The target is a PqqD family protein from the Terrabacteria group.

Target sequence: MSAPFLAAELDGEVVLLDVAKARLIHLDSAARRVWEACEGRTTAEMTATLGGPEQHLAESLRSLADAGVLWEEDGRWRRASLRWVGPR

Starting nanobody, numbered sequentially along the chain: QVQLQESGGGLVQAGGSLRLSCAASGRERWRDVWGWFRQAPGTEREFVAAIFEEASFHYYADSVKGRFTISIDKAKNTVYLQMNSLKPEDTAVYYCAALHYNENQANHEYWGQGTQVTVSS

Structure prediction before any mutation:
Amino acid sequence: MSAPFLAAELDGEVVLLDVAKARLIHLDSAARRVWEACEGRTTAEMTATLGGPEQHLAESLRSLADAGVLWEEDGRWRRASLRWVGPR
Amino acid sequence: QVQLQESGGGLVQAGGSLRLSCAASGRERWRDVWGWFRQAPGTEREFVAAIFEEASFHYYADSVKGRFTISIDKAKNTVYLQMNSLKPEDTAVYYCAALHYNENQANHEYWGQGTQVTVSS
């Protein structure tokens, strides 16, 4: 499965190019932490790992899911694959 | 407060060239991530080219690779798309998009209003 996003790191944040949907997506530091931690976990497991209110985490996960960079499968989060470009 | 304005579109014969410009407001801090996109009537918007300047990376859709070149003039906050060897299938409204760093709004790509490119045979 090819990566749907090209990713670059800028100032500790991540910028994604979604070639298929013609979008530029910015993950600030908080969104990046959520995205990096989500693979294979339930929202409750992520709350235990990252801390903070579960409702705030759930809202962040939904925003990222709406952007298409992650999705939920059988109660567990999956994240989109990235192709990193340029110097990291 | 944040504005992107495209220019440089027009009517050109197949095989010809155009250069599109996208000027950003000069008072805002812009991330050095810019893209060009296009949409023909009755189709979905498609990606054309992007520049990730801090990563020294330029990326092009397969359909335009070798014919189009994206570049930036940081002093003018302006990104360009040089389009050579134009084909009728390049006919579309062309949009630029950019990330605005000083706005604390996640997933905040800003879009211009578009410029029409028409390539006649």

Every structure and outcome here was predicted by computation, and none was measured.

The first design put isoleucine in place of the binder's Tyr59, a CDR2 residue that rested against the target's Leu6 and Val19. It scored below the starting nanobody, which remained the parent. No reliable pose emerged, so any explanation is a guess, but a short branched side chain may not span what the ring did.

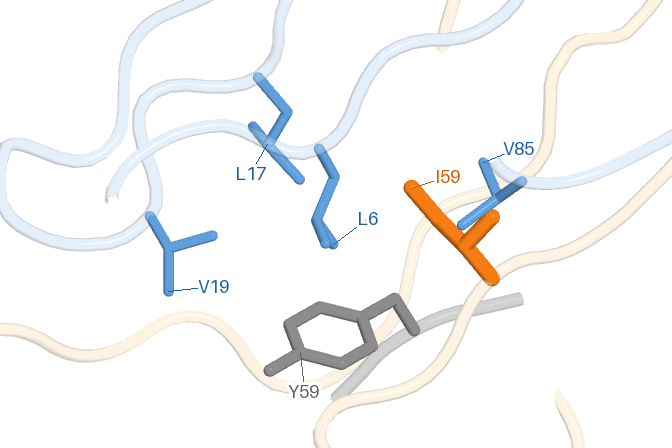
Isoleucine in place of Tyr59 near target Leu6, Leu17, Val19 and Val85, with the old side chain gray, the new one orange and target residues blue. The close-ups each come from a single predicted structure, whose polar contacts are dashed; the description keeps to bonds found in a majority of the models.

Next came phenylalanine in place of Arg31 in CDR1. The arginine lay against the target's Leu10, hydrogen-bonded to its backbone and formed a salt bridge with Glu13. Computed binding went down, and the binder could not be placed with confidence. Phenylalanine can cover a leucine but has no charge or side-chain hydrogen-bond donor, which may have been the problem.

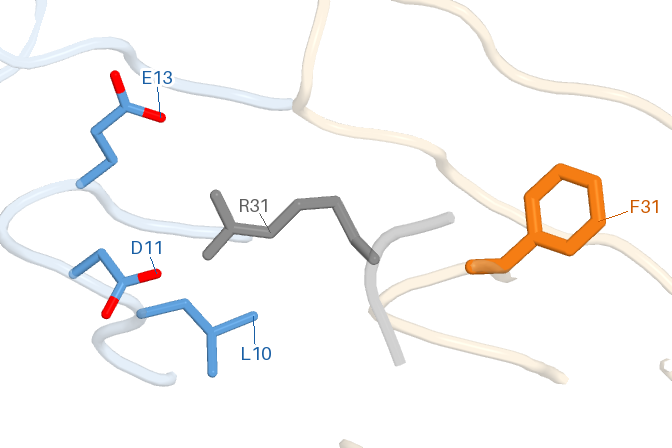
Phenylalanine in place of Arg31, with target Leu10, Asp11 and Glu13.

Glycine in place of Asn107 removed a CDR3 side chain that only grazed the target's Ile25, His26, Ser63 and Ala67. The substitution was predicted to be neutral and was not kept. Glycine retained a faint contact with His26, and the asparagine side chain seemed to contribute little in this parent.

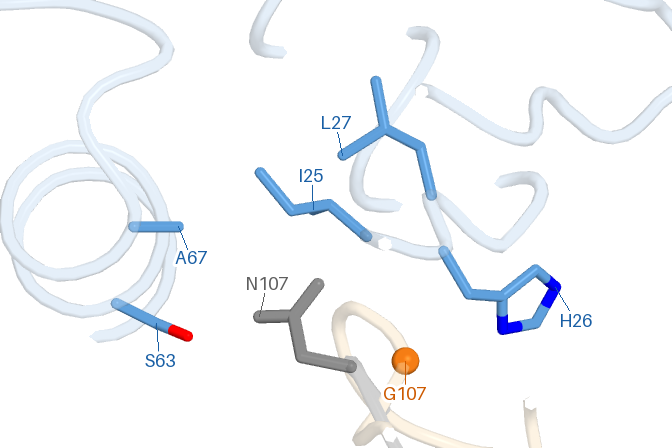
Glycine in place of Asn107, with target Ile25, His26, Leu27, Ser63 and Ala67.

Phenylalanine in place of Arg31 returned, now with leucine in place of Phe57 in CDR2. The arginine engaged the target's Leu10 and Glu13, while Phe57 leaned on its Val85. The pair was inferior by the score and gave no dependable pose. Since the substitution at 31 had been unfavorable alone, this revealed little about Leu57.

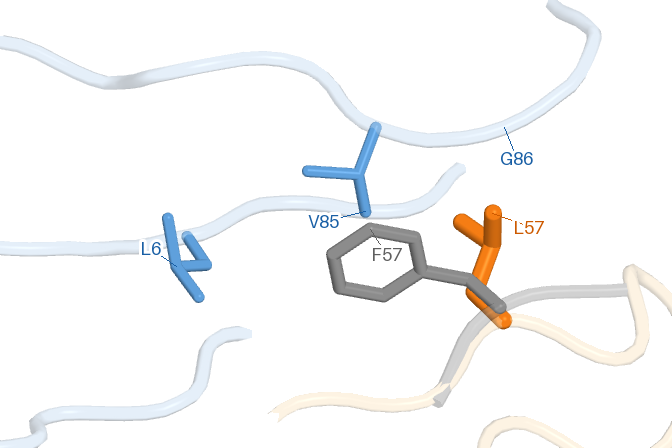
Leucine in place of Phe57, with the variant laid onto the earlier design's pose, near target Leu6, Val85 and Gly86.

Another design tried leucine in place of Phe52, whose ring reached from CDR2 to the target's Ala8, Leu17 and Val85. It was expected to be a weaker binder than the parent. Its pose was uncertain, though leucine plausibly offered too little surface for this spread of nonpolar residues.

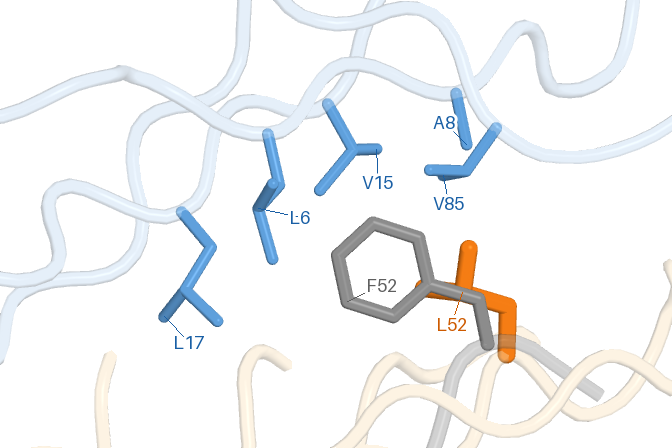
Leucine in place of Phe52, with target Leu6, Ala8, Val15, Leu17 and Val85.

Methionine in place of Arg31 was combined with tyrosine in place of Asn107. These replaced the binder's partner for target Leu10 and Glu13, and its light contact around target His26. The design scored below the parent, again without a trustworthy pose. Methionine keeps much of arginine's length without its charge, so the result fitted a role for that charge, but the two substitutions could not be separated.

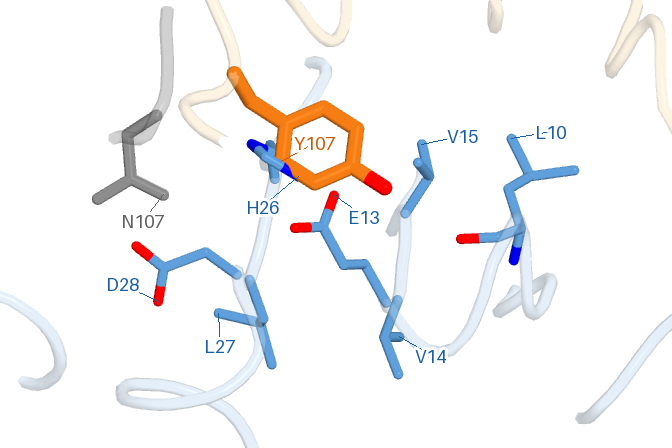
Tyrosine in place of Asn107, with the variant laid onto the earlier design's pose, near target Leu10, Glu13, Val15 and His26.

Valine in place of Leu99 shortened a CDR3 side chain that sat against the target's Val15 and His26. This design was superior by the score and became the parent. Val99 kept both contacts and added the target's Leu24. A compact side chain, branched close to the backbone, may have let the loop settle more snugly against the target's strands.

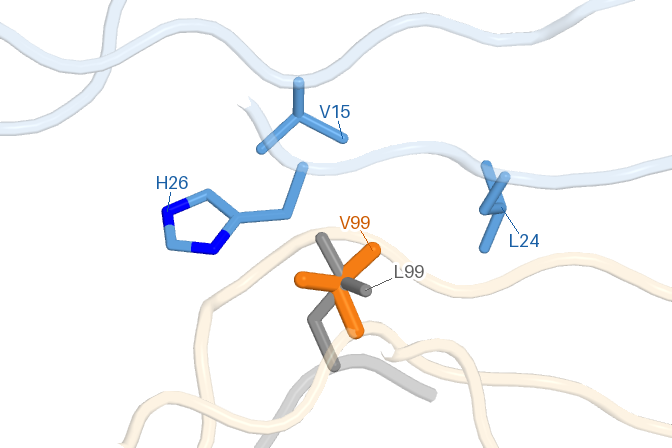
Valine in place of Leu99, with target Val15, Leu24 and His26.

On that parent came isoleucine in place of Ala55, a CDR2 residue that scarcely reached the target's Val85, Gly86 and Pro87. Computed binding went up, and Ile55 was carried forward. It pressed against those same loop residues, probably filling space that alanine had left open. Valine and proline offer a nonpolar surface, and glycine lets a neighbor approach the backbone closely.

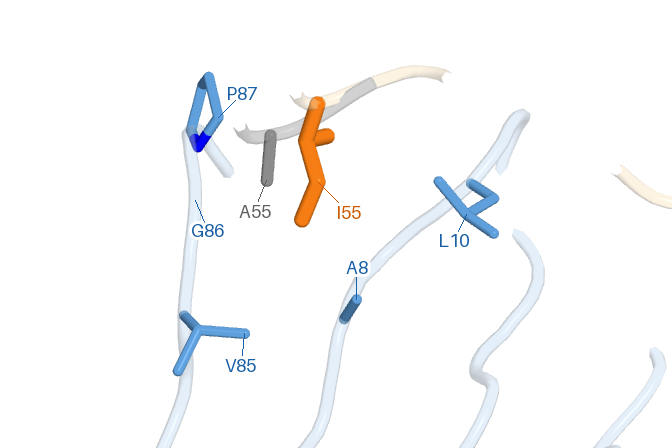
Isoleucine in place of Ala55, with target Ala8, Leu10, Val85, Gly86 and Pro87.

The following design had phenylalanine in place of Ile55 and tyrosine in place of Asn107. In the parent, Ile55 covered the target's Val85 to Pro87, and Asn107 touched its His26. The two designs scored about level, so the parent stayed. Phe55 extended to the target's Ala8, while Tyr107 met its Leu10, Asp11 and His26, hydrogen-bonding to Asp11 and, through the backbone, to His26. The binder's Phe52 gained target Leu6 and Leu17, but its Arg31 lost the salt bridge to Glu13. Gains and losses may have canceled out.

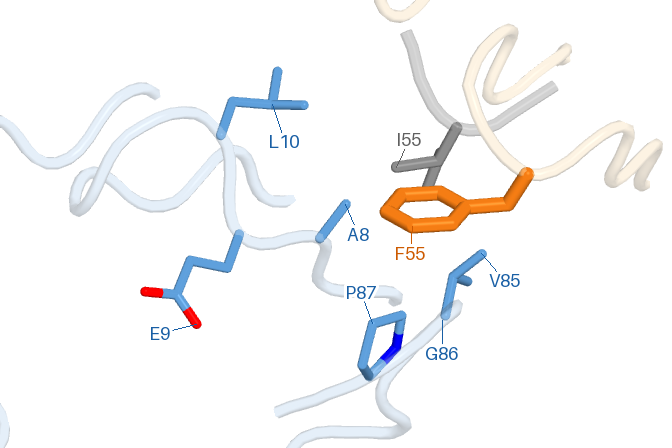
Phenylalanine in place of Ile55, with target Ala8, Leu10, Val85, Gly86 and Pro87.

Tyrosine in place of Asn104 enlarged a CDR3 residue that just brushed the target's Asp28. The substitution was predicted to be deleterious. The tyrosine found no consistent partner on the target, and the contacts did not explain the decline.

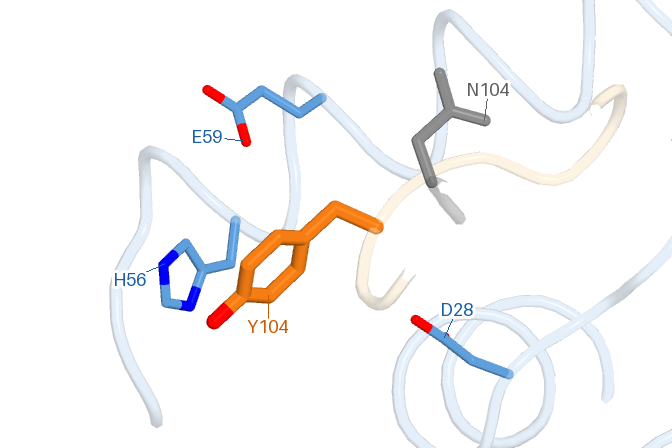
Tyrosine in place of Asn104, with the old binder laid onto the new pose, near target Asp28, His56 and Glu59.

Glutamate in place of Arg31 reversed a charge. In the current parent, the arginine held the target's Leu10 and formed salt bridges with both Asp11 and Glu13. Computed binding fell sharply. Glu31 made no lasting contact, and the binder's Glu109 lost its packing against target Leu24. Repulsion from the acidic target residues probably compounded the loss of the arginine's interactions.

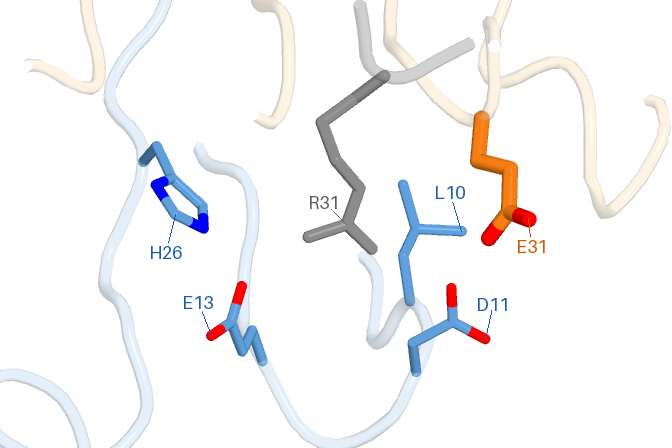
Glutamate in place of Arg31, with target Leu10, Asp11, Glu13 and His26.

Two CDR3 substitutions then came together: proline in place of Tyr101, which had no stable contact with the target, and valine in place of Ala106, which touched the target's Ser63. This design scored far above the parent and replaced it. Pro101 lay against target His26, and Val106 reached Leu27, Ser63 and Leu64, where a strand meets a helix. The binder's Phe37 gained target Leu24, its Val99 gained Ile25, and its Gln105 hydrogen-bonded to Ser60. Meanwhile, binder Arg31 lost its salt bridge to Glu13, and binder Arg45 let go of target Ala22. Valine may have filled a nonpolar hollow while proline stiffened the loop, but this design alone could not divide the credit.

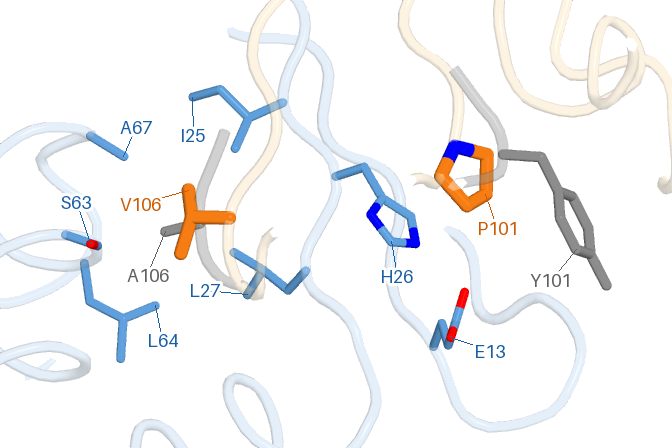
Valine in place of Ala106 and proline in place of Tyr101, with target His26, Leu27, Ser63 and Leu64.

Alanine in place of Glu109 trimmed a CDR3 residue that packed against the target's Leu24 and hydrogen-bonded to its backbone through both main chain and side chain. Computed binding was essentially unchanged, and the parent was retained. Ala109 preserved the packing and the main-chain bond, suggesting that the carboxylate was dispensable. Elsewhere, binder Arg45 regained a hydrogen bond to target Ala22, while Phe37 and Val99 gave up their recently gained contacts.

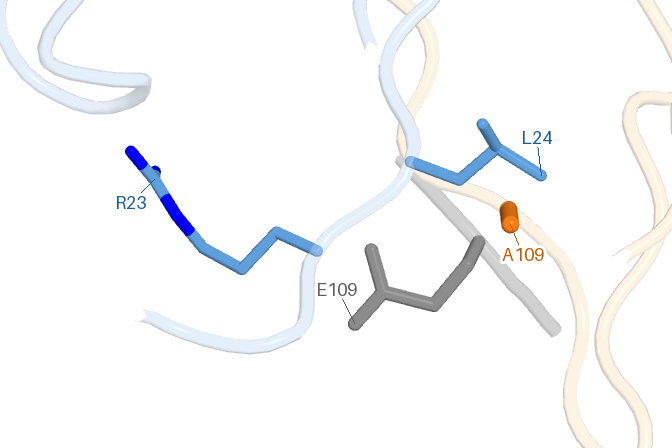
Alanine in place of Glu109, with target Arg23 and Leu24.

Phenylalanine in place of Tyr59 removed only a hydroxyl from the binder residue spanning target Leu6 and Val19. The design was inferior by the score. Phe59 still met Leu6 but no longer Val19. Taken with the isoleucine result, this suggested that the full reach of tyrosine mattered, although no hydrogen bond was seen for its hydroxyl.

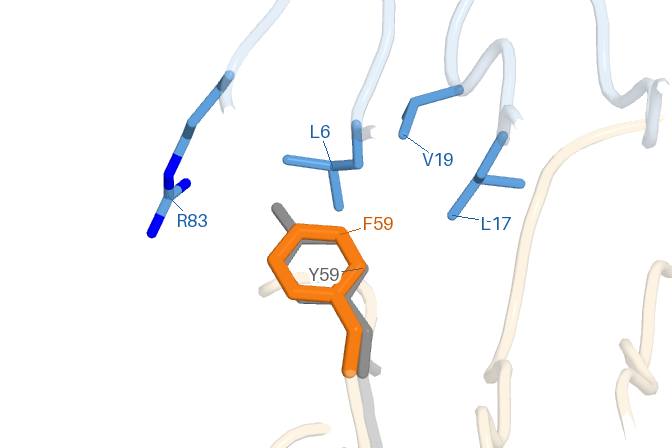
Phenylalanine in place of Tyr59, with target Leu6, Leu17, Val19 and Arg83.

Glycine in place of Val33 in CDR1 was paired with leucine in place of Phe57. The valine nestled against the target's Val15 and Leu24, and the phenylalanine against its Val85. The result was expected to be a much weaker binder. Leu57 still reached Val85, whereas Gly33 was left with only marginal contact. A gap at 33 was the likelier cause, but neither substitution was tested alone.

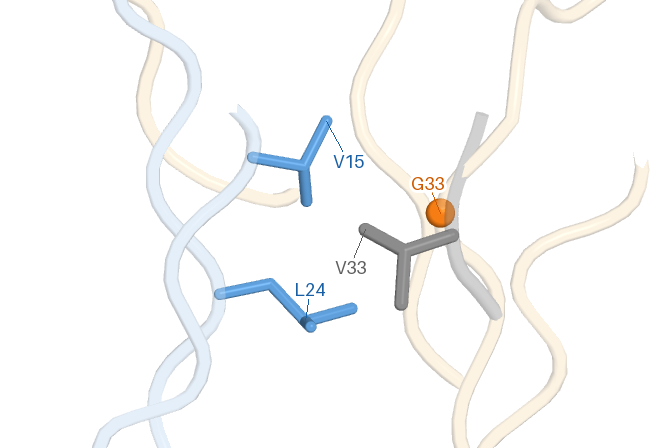
Glycine in place of Val33, with target Val15 and Leu24.

Histidine in place of Asn107 altered a residue that by now hydrogen-bonded to the target's His26, both backbone to backbone and through a further bond. It scored below the parent. His107 kept those bonds and added packing against His26, so its own contacts did not account for the drop. Binder Phe37 shifted from target Leu24 to Arg23, Val99 lost Ile25, and Arg45 returned to Ala22. Similar shifts had accompanied the neutral Ala109 design, leaving the cause unclear.

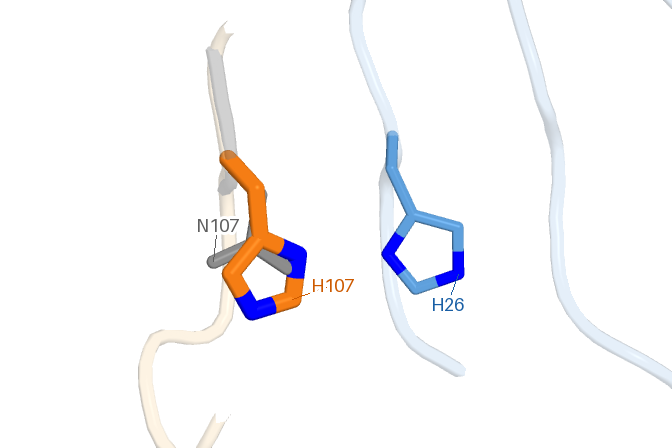
Histidine in place of Asn107, with target His26.

Alanine in place of Val106 restored the original residue at the site touching target Leu27, Ser63 and Leu64, while leaving Pro101 in the binder. This was predicted to be strongly deleterious. Ala106 reached only Leu64, binder Val99 lost target Ile25, and Pro101 lost His26. New contacts from binder Arg31, Phe37 and Ile55 did not compensate. Val106 therefore mattered greatly in this parent, perhaps by anchoring the surrounding loop. What Pro101 added remained unknown.

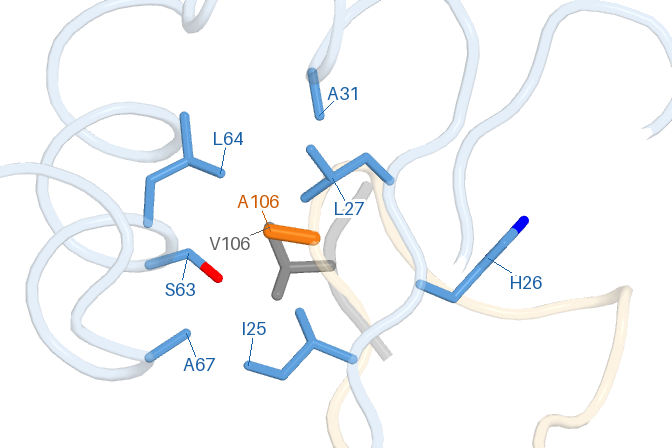
Alanine in place of Val106, with target Ile25, His26, Leu27, Ser63 and Leu64.

The best design overall carried isoleucine in place of Ala55, valine in place of Leu99, proline in place of Tyr101 and valine in place of Ala106. It scored far above the starting nanobody, and its interface was predicted with moderate confidence.

Final sequence: QVQLQESGGGLVQAGGSLRLSCAASGRERWRDVWGWFRQAPGTEREFVAAIFEEISFHYYADSVKGRFTISIDKAKNTVYLQMNSLKPEDTAVYYCAAVHPNENQVNHEYWGQGTQVTVSS

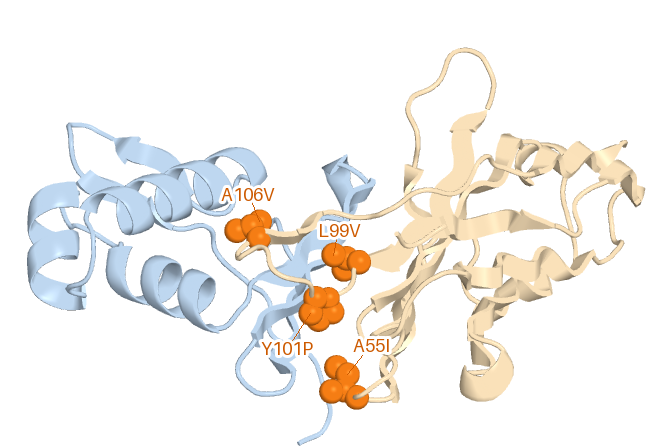
The final complex, with the target pale blue, the binder pale orange and the side chains that differ from the start shown as orange spheres.

For this target, the predictions favored nonpolar side chains of well-matched size. In the binder's CDR3, that meant valine at 106 against target Leu27 and Leu64, and valine at 99 against Leu24 to His26, with Pro101 alongside. Binder positions 105, 107 and 109 paired backbone to backbone with target Asp28, His26 and Leu24. In CDR2, the predictions favored isoleucine at 55 on the target's Val85 to Pro87 loop, phenylalanine at 52 near Ala8, and tyrosine at 59 across Leu6 and Val19. Binder Val33 and the framework's Phe37 and Phe47 covered more of the target's nonpolar surface, though their individual contributions were not isolated.

The predictions argued against shrinking the side chains at binder positions 52, 59 or 106, and probably 33, and against tyrosine at 104 or histidine at 107. Arginine was preferred at 31 in the earlier parents, although it made no steady contact in the final complex. Above all, that position disfavored a negative charge facing the target's Asp11 and Glu13.